# Fitting an antibody to a charged helical surface on a MerR family protein

A surface that mixes charged and greasy side chains poses two problems at once. Its charges need partners that repay the loss of surrounding water, while its hydrocarbon needs a close-fitting cover. The target here, a MerR helix-turn-helix family regulatory protein from Bacillales, presents such a surface to an antibody Fv. All structures and binding outcomes below are computed predictions, and none has been measured.

Target sequence: MSGDTLTIGQLAKRTGVTIRTLRYYDKIGLLLPSDYTEGGHRLYSLDDLLRLQKIQSFIFIGFSLKDIADLLESNCIEEQQLSHSIAF

Starting Fv: VH: EVQLLESGPELVRLGASVKVSCKASGYSLDYYLMYWVKQSHGKSLEWIGYISPINGKTSYNQKFKGKATLTVDKSSSTAFMHLNSLTSEDSAVYYCARDYYDYMEYIGMEYWGQGTSVTVSS VL: DIVMTQAAPSVPVTPGESVSISCRSSKSLLYEDGDYDLYWFLQRPGQSPQLLIYRASNRASGVPDRFSGSGSGTAFTLRISKVEAEDVGVYYCMQSLQTPYTFGGGTKLDVK

Co-folded model of the target and the binder:
Amino acid sequence: MSGDTLTIGQLAKRTGVTIRTLRYYDKIGLLLPSDYTEGGHRLYSLDDLLRLQKIQSFIFIGFSLKDIADLLESNCIEEQQLSHSIAF
Amino acid sequence: EVQLLESGPELVRLGASVKVSCKASGYSLDYYLMYWVKQSHGKSLEWIGYISPINGKTSYNQKFKGKATLTVDKSSSTAFMHLNSLTSEDSAVYYCARDYYDYMEYIGMEYWGQGTSVTVSS
Amino acid sequence: DIVMTQAAPSVPVTPGESVSISCRSSKSLLYEDGDYDLYWFLQRPGQSPQLLIYRASNRASGVPDRFSGSGSGTAFTLRISKVEAEDVGVYYCMQSLQTPYTFGGGTKLDVK
């Protein structure tokens, strides 16, 4: 193992999401693998792992996949951080 | 209940274009992929492609690249397929179909429109 | 492209009997999670396709338990026990392992 990347199975095991969920996230464009093996298998970076953990956190607090995609594309991190600070 | 309502039958001239719509309604917690499928008379089904309403990501069957263009209007929950440069080979019924995933398992193309008949005449 | 083959263009059946419909793929449909990207649809006369079986062996919502799917690798079977009049139509297999997604040629259920 290179240590820089995770296979789809490794990412699933580490995060508790199913392999089918990760495949679906790739199909809809929510979480794309950063690379592929020569055989065409998906590879995920540590940044992808962090992005998946963020997605899981948003799902836990009740956001839809659509809302999560919008938040991640808009770079609303500063607004979310401020809102999170104020609310707690 | 989820319903997909496609636009009505189209009679179009050779060489013209047509735009088929597929409006989604009913209860839904998330956006799902929209697939498009062609069925020529008396023949099997052909996958045209899909579009994600999340970010407009598309995947096309190479056979239909340049022929079909898929778009989505999120505000109206409507997907569109544009067919250009029509020939008699484009005469068919065109279905939209929506993907379904219930967070526990992937199910597939569970919801289908009623089909749009496109007839290309000279 | 993965070629999906349904060798029988029609299968004769008497109501109340059981029937099997075969589908073969040119490549294994096994995915990395140990499951298969094989789907069965029924198209009744004048209607849109209806999903019957997903991931080779799972019945879609509302599909009667007389429908069952089986198979592995490149060979798959749809079984209908105790065929009923409403089961008339054309049955298609489909793969979604890789693009382009492809359908079999269809098998018409011929009620005698």
């Amino acid at each position: 193992m290179s240590g820089d990347t995770l296979t789809i199975g490794q990412l699933a095991k580490r995060t508790g999401v199913t392999i089918r969920t990760l495949r679906y996230y790739d199909k809809i464009g929510l979480l794309l693998p950063s690379d592929y093996t020569e055989g065409g298998h998906r590879l995920y970076s540590l940044d992808d792992l962090l992005r998946l953990q963020k997605i899981q956190s948003f799902i836990f607090i009740g956001f839809s996949l659509k809302d999560i995609a919008d938040l991640l594309e808009s770079n609303c991190i500063e607004e979310q951080q401020l809102s999170h600070s104020i609310a707690f | 209940e989820v319903q997909l309502l496609e636009s009505g039958p189209e009679l179009v001239r050779l060489g013209a274009s047509v735009k088929v719509s597929c409006k989604a309604s009913g209860y839904s917690l998330d956006y799902y992929l929209m697939y498009w499928v062609k069925q020529s008379h008396g023949k099997s089904l052909e996958w045209i492609g899909y579009i994600s309403p999340i970010n407009g990501k598309t995947s096309y069957n190479q056979k239909f690249k340049g022929k079909a263009t898929l778009t989505v209007d999120k505000s109206s929950s409507t997907a569109f397929m544009h067919l250009n440069s029509l020939t008699s080979e484009d005469s068919a019924v065109y279905y939209c179909a929506r993907d379904y995933y219930d967070y526990m398992e992937y199910i597939g193309m569970e919801y289908w429109g009623q089909g749009t008949s496109v007839t290309v005449s000279s | 492209d993965i070629v999906m083959t349904q060798a029988a263009p029609s299968v004769p059946v008497t109501p109340g009997e059981s029937v099997s419909i075969s589908c073969r793929s040119s490549k294994s449909l096994l995915y990395e999670d140990g499951d298969y990207d094989l789907y069965w649809f029924l198209q009744r006369p004048g209607q849109s396709p209806q999903l019957l079986i997903y991931r080779a062996s799972n019945r879609a919502s509302g599909v009667p338990d007389r429908f069952s799917g089986s198979g592995s690798g490149t060979a798959f079977t749809l079984r209908i026990s105790k065929v009923e009049a409403e089961d008339v139509g054309v049955y298609y297999c489909m793969q979604s392992l890789q693009t382009p997604y492809t359908f079999g040629g269809g098998t018409k259920l011929d009620v005698k």

Binder residues carry the prefix H: (heavy chain) or L: (light chain), and target residues carry none. Numbering is sequential along each chain.

In the starting model, light-chain loops meet the basic Arg20 and Arg23, while heavy-chain loops lie against Tyr24, Lys27 and Ile28. Each round modifies the running best, initially this design, and is compared with it.

## Round 1: L:Glu32Asp

The L:Glu32Asp variant is thought to leave the binder less able to bind the target. In CDR-L1, the glutamate rests against His41 and hydrogen-bonds to it. Aspartate, one methylene shorter, finds no lasting partner, which suggests that it lacks the reach in this pose. The neighboring L:Tyr31 also loses its hydrogen bond to Arg42.

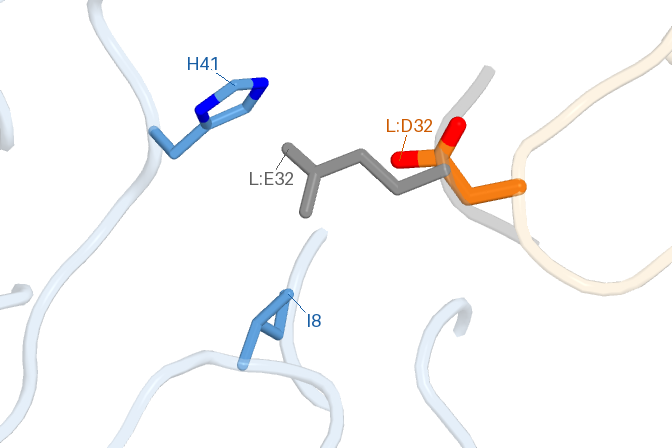
L:Glu32Asp near Ile8 and His41, with the old side chain gray, the new one orange and target residues blue. Throughout, dashed lines are the polar contacts of just the one model drawn; the text follows the consensus of the predictions, so the two can differ.

## Round 2: H:Ile54Lys

The H:Ile54Lys variant's predicted engagement with the target fades. The CDR-H2 isoleucine lies against Ile28 and Ala69, whereas lysine only grazes Ile28 and Gly29. The binder moves, gaining CDR-H1 contacts but losing the hydrogen bonds from H:Ser52 and H:Asn55 to the target backbone. A long cation probably finds little to hold here.

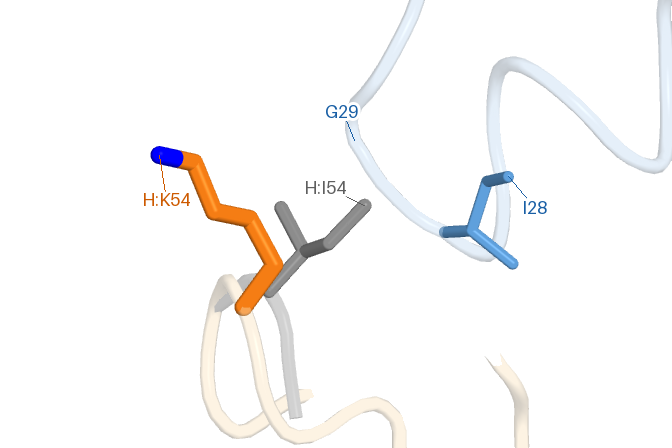
H:Ile54Lys beside Ile28 and Gly29, with the old binder superimposed on the new pose.

## Round 3: H:Lys57Glu/L:Tyr31Asp

Due to H:Lys57Glu/L:Tyr31Asp, the modelled interaction is undermined. H:Lys57 in CDR-H2 forms a salt bridge with Asp26 and a hydrogen bond to its backbone; glutamate keeps neither. L:Asp31 pairs with Arg20 but gives up the tyrosine's broad contact with Ile19, Arg20 and Arg23, and the binder repositions. Reversing the charge opposite Asp26 is a plausible cost, though it is not tested alone.

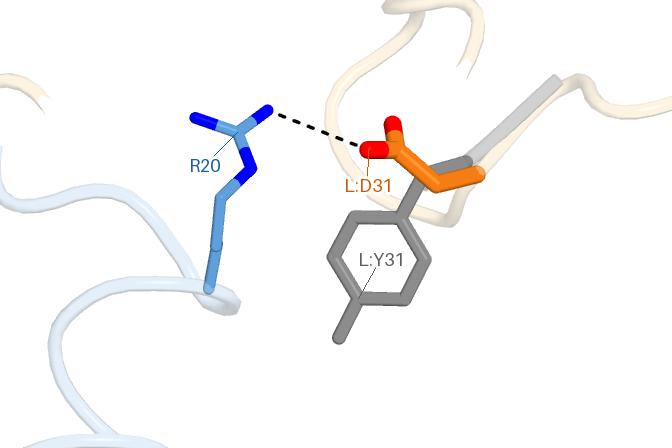
L:Tyr31Asp beside Arg20, with the old binder superimposed on the new pose.

## Round 4: H:Ile54Asn/H:Tyr101Leu/L:Glu32Asp

Once H:Ile54Asn/H:Tyr101Leu/L:Glu32Asp is introduced, the Fv is predicted to become a tighter binder. H:Asn54 trades nonpolar contact for a hydrogen bond to the Ile28 backbone. In CDR-H3, H:Leu101 stays against Tyr24 but gives up the tyrosine's bond to Thr21. The binder settles into a new position, where L:Asp32 forms a salt bridge with Arg23 and H:Asp30 forms one with Lys66.

All three substitutions enter the running best, and none can take sole credit. L:Glu32Asp is unfavorable alone in round 1, so its value appears to depend on the pose.

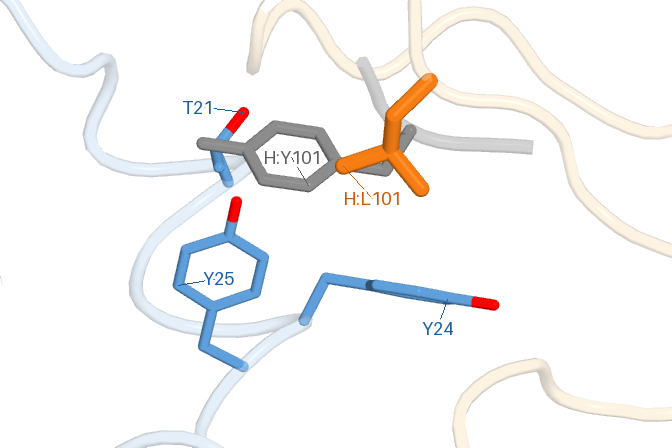
H:Tyr101Leu near Thr21, Tyr24 and Tyr25, with the old binder superimposed on the new pose.

## Round 5: H:Tyr31Ile/H:Tyr32Ser

When H:Tyr31Ile/H:Tyr32Ser is introduced into the running best, computed binding is weakened. H:Tyr31 in CDR-H1 now spans a largely nonpolar patch formed by Ile28, Leu30, Leu65, Lys66 and Ala69. Isoleucine no longer reaches Leu30 or Ala69, and serine loses H:Tyr32's contact with Leu65. The smaller pair probably covers the patch too thinly.

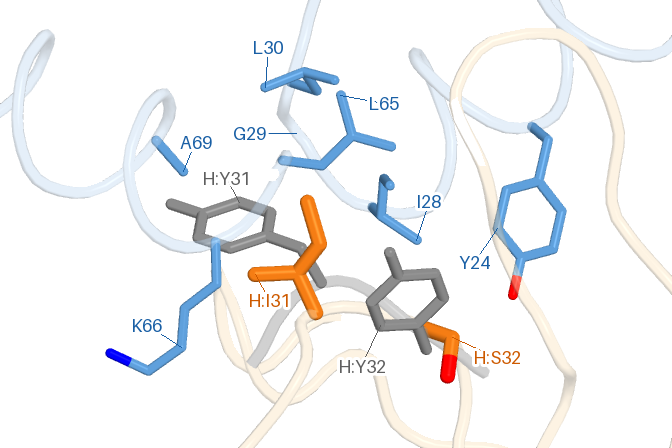
H:Tyr31Ile/H:Tyr32Ser near Tyr24, Ile28, Leu30, Leu65, Lys66 and Ala69.

## Round 6: H:Asn54His/H:Asp99Gln/H:Tyr106Arg

The H:Asn54His/H:Asp99Gln/H:Tyr106Arg variant is thought to be far less able to bind the target. The model cannot place it reliably, so its contacts are unknown. The substitutions replace hydrogen-bond partners of the Ile28 backbone (H:Asn54) and Tyr24 (H:Asp99), along with a CDR-H3 ring lying against Arg20 and Tyr24. Repulsion between H:Arg106 and Arg20 may contribute.

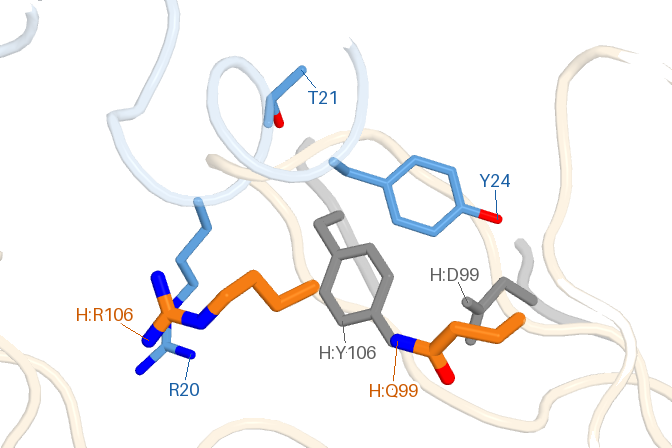
H:Tyr106Arg and H:Asp99Gln near Arg20, Thr21 and Tyr24, with the variant superimposed on the earlier pose.

## Round 7: L:Tyr31Arg

The L:Tyr31Arg variant's predicted engagement with the target fades sharply. The tyrosine lies along Arg20 and Arg23 and hydrogen-bonds to the latter. Arginine loses the Arg23 contacts and brings a positive charge close to Arg20. Repulsion is the likely cause, and distant contacts suffer too, including those of H:Met104 with Tyr25 and Ile59.

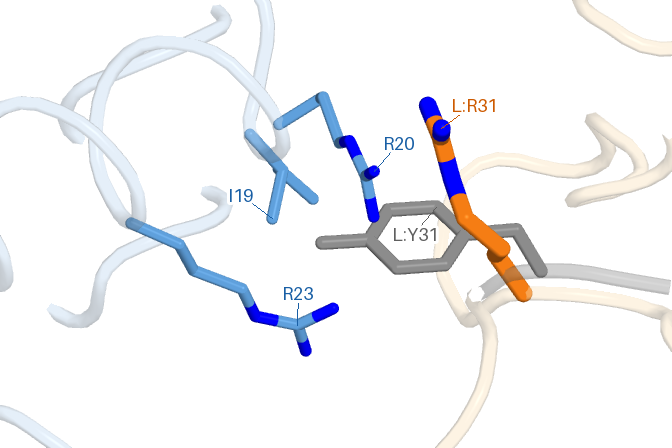
L:Tyr31Arg beside Ile19, Arg20 and Arg23.

## Round 8: L:Tyr31Asp

With L:Tyr31Asp, the modelled interaction is essentially undisturbed. Aspartate replaces the ring's contacts with a salt bridge to Arg20, while L:Asp32 and L:Asp33 gain contacts around Thr18 and Ile19. These gains seem to balance the loss. The position thus appears to accept a ring or an acid, and the result points suspicion at H:Lys57Glu in round 3, although the pose there differs. The running best keeps tyrosine.

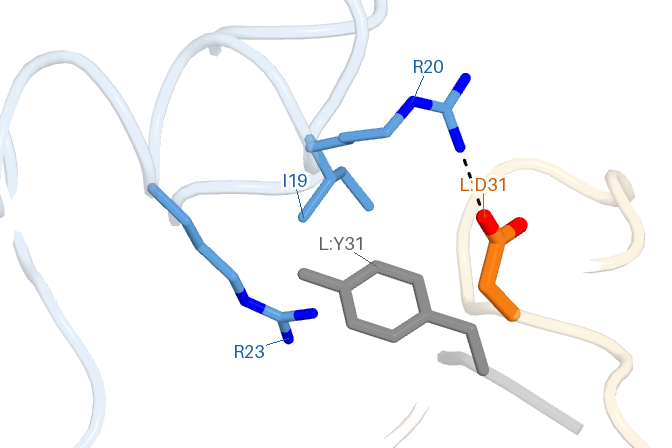
L:Tyr31Asp beside Ile19, Arg20 and Arg23.

## Round 9: H:Tyr31Trp/H:Tyr106Phe/L:Tyr39Met

Once H:Tyr31Trp/H:Tyr106Phe/L:Tyr39Met is introduced, the Fv is expected to become a weaker binder. Tryptophan covers the same residues as H:Tyr31, but the adjacent H:Asp30 loses its salt bridge to Lys66, perhaps displaced by the larger ring. H:Phe106 retains Tyr24 while losing Arg20 and a backbone hydrogen bond to Thr21. In CDR-L1, L:Met39 loses the tyrosine's marginal contact with Arg20.

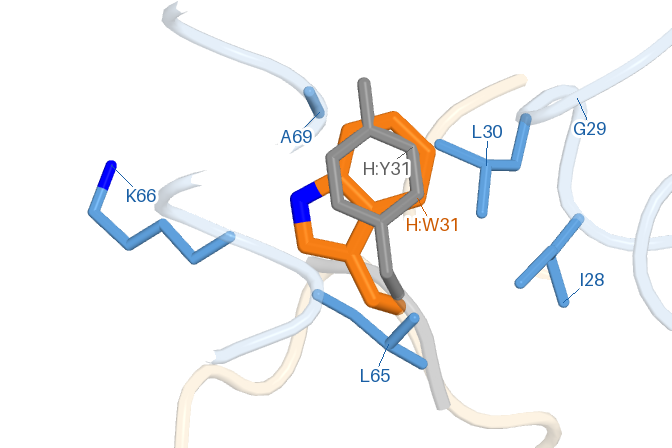
H:Tyr31Trp against Ile28, Leu30, Leu65, Lys66 and Ala69.

## Round 10: H:Tyr50Asn/H:Glu105Tyr

When H:Tyr50Asn/H:Glu105Tyr is introduced, predicted binding is greatly weakened. H:Tyr50 in CDR-H2 only brushes Lys27, H:Glu105 in CDR-H3 only brushes Thr21, and neither replacement holds a contact. These small local changes do not explain so large an effect. The H:Asp30 salt bridge to Lys66 also disappears, so the original residues may support the loops indirectly.

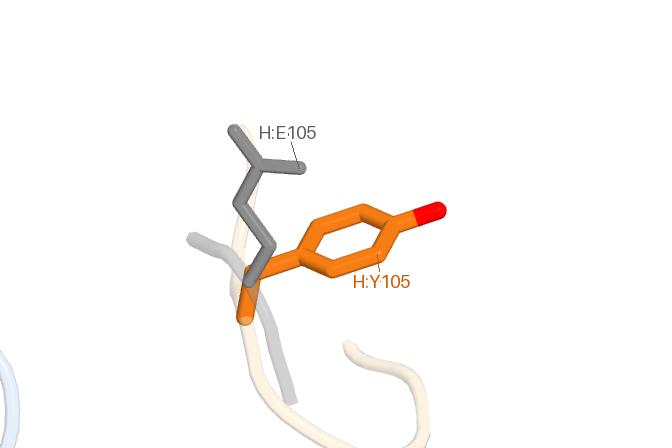
H:Glu105Tyr, with the old binder superimposed on the new pose and no target residue close enough to draw.

## Round 11: H:Tyr32Thr/H:Ser52Arg/L:Asp37Asn

The H:Tyr32Thr/H:Ser52Arg/L:Asp37Asn variant is thought to be much less able to bind, and no dependable model of its complex emerges. In the running best, H:Tyr32 touches Leu65, H:Ser52 hydrogen-bonds to the Lys27 backbone and L:Asp37 pairs with Arg20. A lost ring, a bulky cation near Lys27 and a neutralized acid could each do harm.

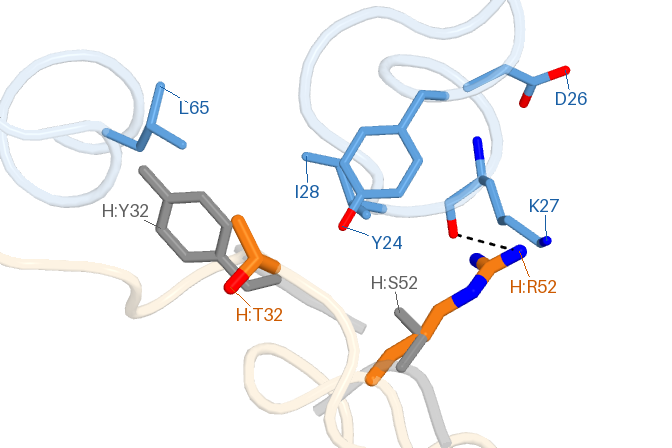
H:Ser52Arg and H:Tyr32Thr near Tyr24, Asp26, Lys27, Ile28 and Leu65.

## Round 12: H:Asp30Val/H:Ser52Ile/H:Asn54Gln

The H:Asp30Val/H:Ser52Ile/H:Asn54Gln variant's computed engagement falls steeply. Valine cannot form the salt bridge to Lys66. Isoleucine touches Lys27 but has no hydroxyl to offer its backbone. Glutamine keeps the amide of H:Asn54 yet loses the bond to Ile28, possibly because it is too long. The combined loss of these polar anchors probably explains the decline.

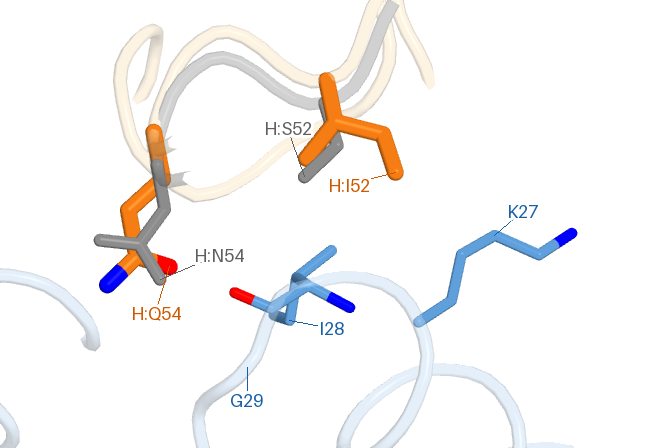
H:Ser52Ile and H:Asn54Gln beside Lys27, Ile28 and Gly29.

## Round 13: H:Tyr32Glu/H:Ser52Gly/L:Arg55Thr

Due to H:Tyr32Glu/H:Ser52Gly/L:Arg55Thr, the predicted interaction is undermined. Threonine in CDR-L2 removes a like charge near Arg20 while staying in contact, which ought to help. However, H:Glu32 only skims Leu65, and H:Gly52 cannot make the serine's bond to Lys27. The H:Asn54 hydrogen bond and H:Asp30 salt bridge also vanish, apparently outweighing any electrostatic relief.

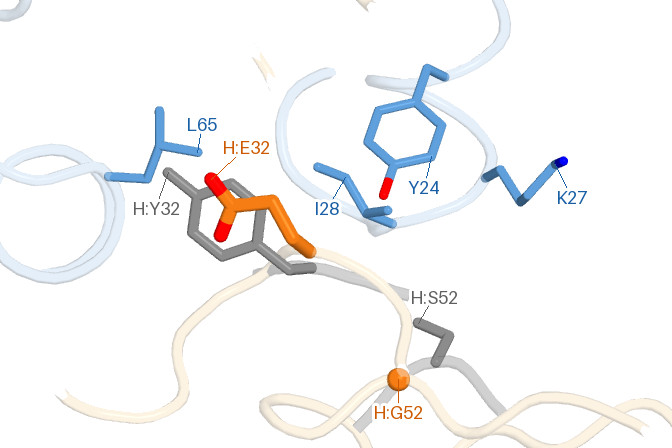
H:Tyr32Glu and H:Ser52Gly near Tyr24, Lys27, Ile28 and Leu65.

## Round 14: H:Met104Gly/H:Tyr106Pro

Once H:Met104Gly/H:Tyr106Pro is introduced, the Fv is predicted to become a tighter binder. Glycine surrenders the methionine's contacts with Val17, Tyr25, Gln56 and Ile59, and its backbone hydrogen-bonds to Tyr25 instead of Thr21. Proline lies against Arg20, Thr21 and Tyr24, though without the tyrosine's backbone bond to Thr21.

The contacts alone do not explain the gain. Glycine permits unusual backbone angles and proline restricts them, so together they may favor a CDR-H3 shape that suits the helix. Both join the running best.

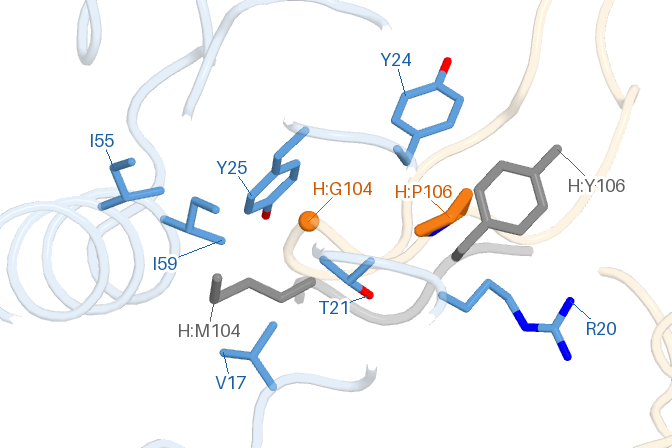
H:Met104Gly/H:Tyr106Pro near Val17, Arg20, Thr21, Tyr24, Tyr25 and Ile59.

## Round 15: H:Tyr31Ile/H:Tyr35Lys/H:Pro106Thr

When H:Tyr31Ile/H:Tyr35Lys/H:Pro106Thr is introduced, modelled binding is severely weakened. H:Ile31 again falls short of Ala69, and H:Lys35 loses the tyrosine's faint contact with Tyr24. H:Thr106 keeps Tyr24 but releases Arg20 and Thr21, while the H:Gly104 backbone bond returns to Thr21. This is consistent with an altered CDR-H3 shape, though the other substitutions may share the blame.

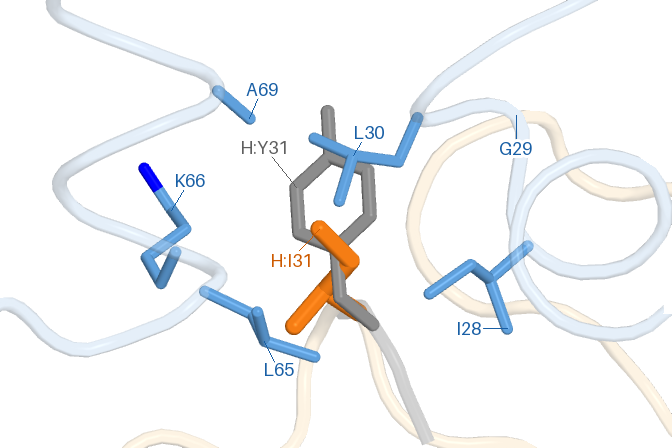
H:Tyr31Ile against Ile28, Leu30, Leu65, Lys66 and Ala69.

## Round 16: H:Tyr50Ala/H:Glu105Lys/H:Pro106Thr

The H:Tyr50Ala/H:Glu105Lys/H:Pro106Thr variant is thought to be far less able to bind, and its placement on the target is uncertain. Beyond removing the proline that meets Arg20, Thr21 and Tyr24, it changes the same two lightly contacting positions as round 10. Lysine also adds positive charge near a basic helix, but the causes cannot be separated.

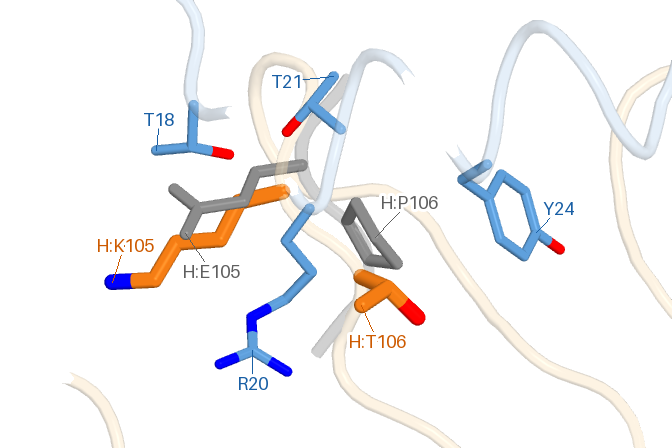
H:Pro106Thr and H:Glu105Lys near Thr18, Arg20, Thr21 and Tyr24, with the variant superimposed on the earlier pose.

## Round 17: H:Asn55Leu

The H:Asn55Leu variant's predicted engagement with the target intensifies. This CDR-H2 position exchanges a hydrogen bond to the Lys27 backbone for nonpolar contact with Ile28 and Gly29. Because H:Ser52 already bonds to that backbone, the asparagine may be dispensable and the added cover more useful.

CDR-H3 adjusts as well. H:Gly104 loses its bond to Tyr25, but H:Tyr103 gains contact with Phe60 and a backbone bond to Gln56, and H:Glu105 hydrogen-bonds to Thr18. The leucine is carried forward.

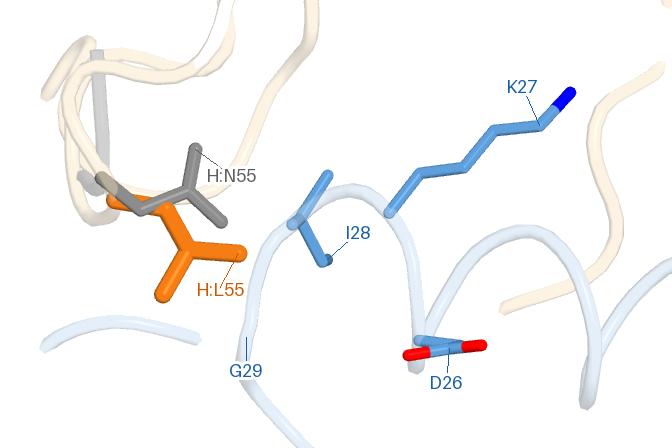
H:Asn55Leu beside Asp26, Lys27, Ile28 and Gly29.

## Round 18: H:Asp30Glu/H:Pro106Gly/L:Asp37Glu

Due to H:Asp30Glu/H:Pro106Gly/L:Asp37Glu, the computed interaction is badly undermined. The longer acid preserves the Arg20 salt bridge at L:Glu37, whereas H:Glu30 touches Lys66 without pairing with it. H:Gly106 loses the proline's contacts with Arg20 and Tyr24, and H:Tyr103 lets go of Gln56, Ile59 and Phe60. A loosened CDR-H3 and the broken salt bridge are both plausible causes.

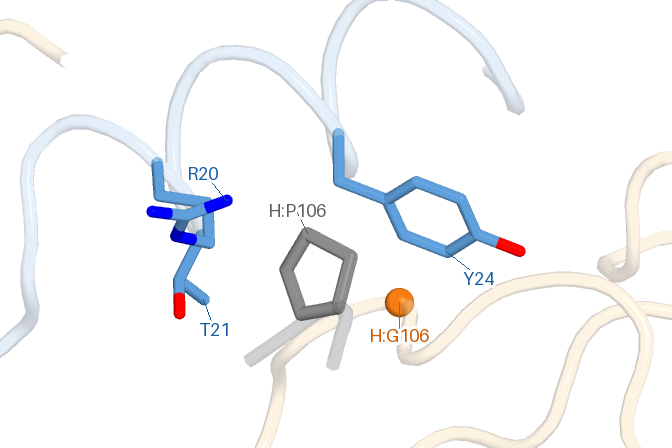
H:Pro106Gly near Arg20, Thr21 and Tyr24.

## The resulting design

The best design overall comes from round 17 and carries H:Ile54Asn/H:Asn55Leu/H:Tyr101Leu/H:Met104Gly/H:Tyr106Pro/L:Glu32Asp. It is predicted to bind far better than the starting Fv, and its interface is modelled with confidence.

Final Fv: VH: EVQLLESGPELVRLGASVKVSCKASGYSLDYYLMYWVKQSHGKSLEWIGYISPNLGKTSYNQKFKGKATLTVDKSSSTAFMHLNSLTSEDSAVYYCARDYLDYGEPIGMEYWGQGTSVTVSS VL: DIVMTQAAPSVPVTPGESVSISCRSSKSLLYDDGDYDLYWFLQRPGQSPQLLIYRASNRASGVPDRFSGSGSGTAFTLRISKVEAEDVGVYYCMQSLQTPYTFGGGTKLDVK

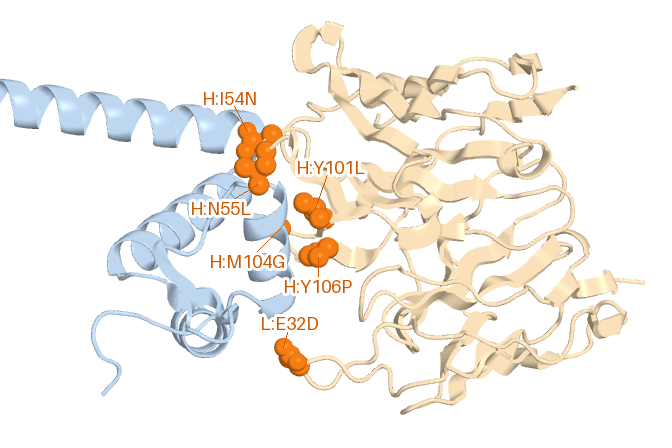
The final complex, with the target pale blue, the binder pale orange and side chains that differ from the start as orange spheres.

## What this target asks of a binder

Around Arg20 and Arg23, the predictions favor acids at L:Asp32, L:Asp33 and L:Asp37, with tyrosine or aspartate at L:31. At the other end of the site, they favor a short acid, H:Asp30, for Lys66, and the rings of H:Tyr31 and H:Tyr32 over the nonpolar patch around Leu65.

Along Lys27, Ile28 and Gly29, the preferred arrangement has two small hydrogen-bond donors, H:Ser52 and H:Asn54, beside the nonpolar H:Leu55. In the center, H:Leu33, H:Asp99, H:Leu101 and H:Pro106 surround Tyr24. The H:Gly104 and H:Pro106 pair probably shapes CDR-H3, from which H:Tyr103 reaches Ile59 and Phe60.

The predictions argue against adding positive charge near Arg20, shrinking the CDR-H1 rings, lengthening the short polar anchors or removing the proline. They also counsel caution at H:Tyr50 and H:Glu105, which may matter more than their few contacts suggest. Many of these preferences rest on combined substitutions, so they are firmer for groups of residues than for any one position.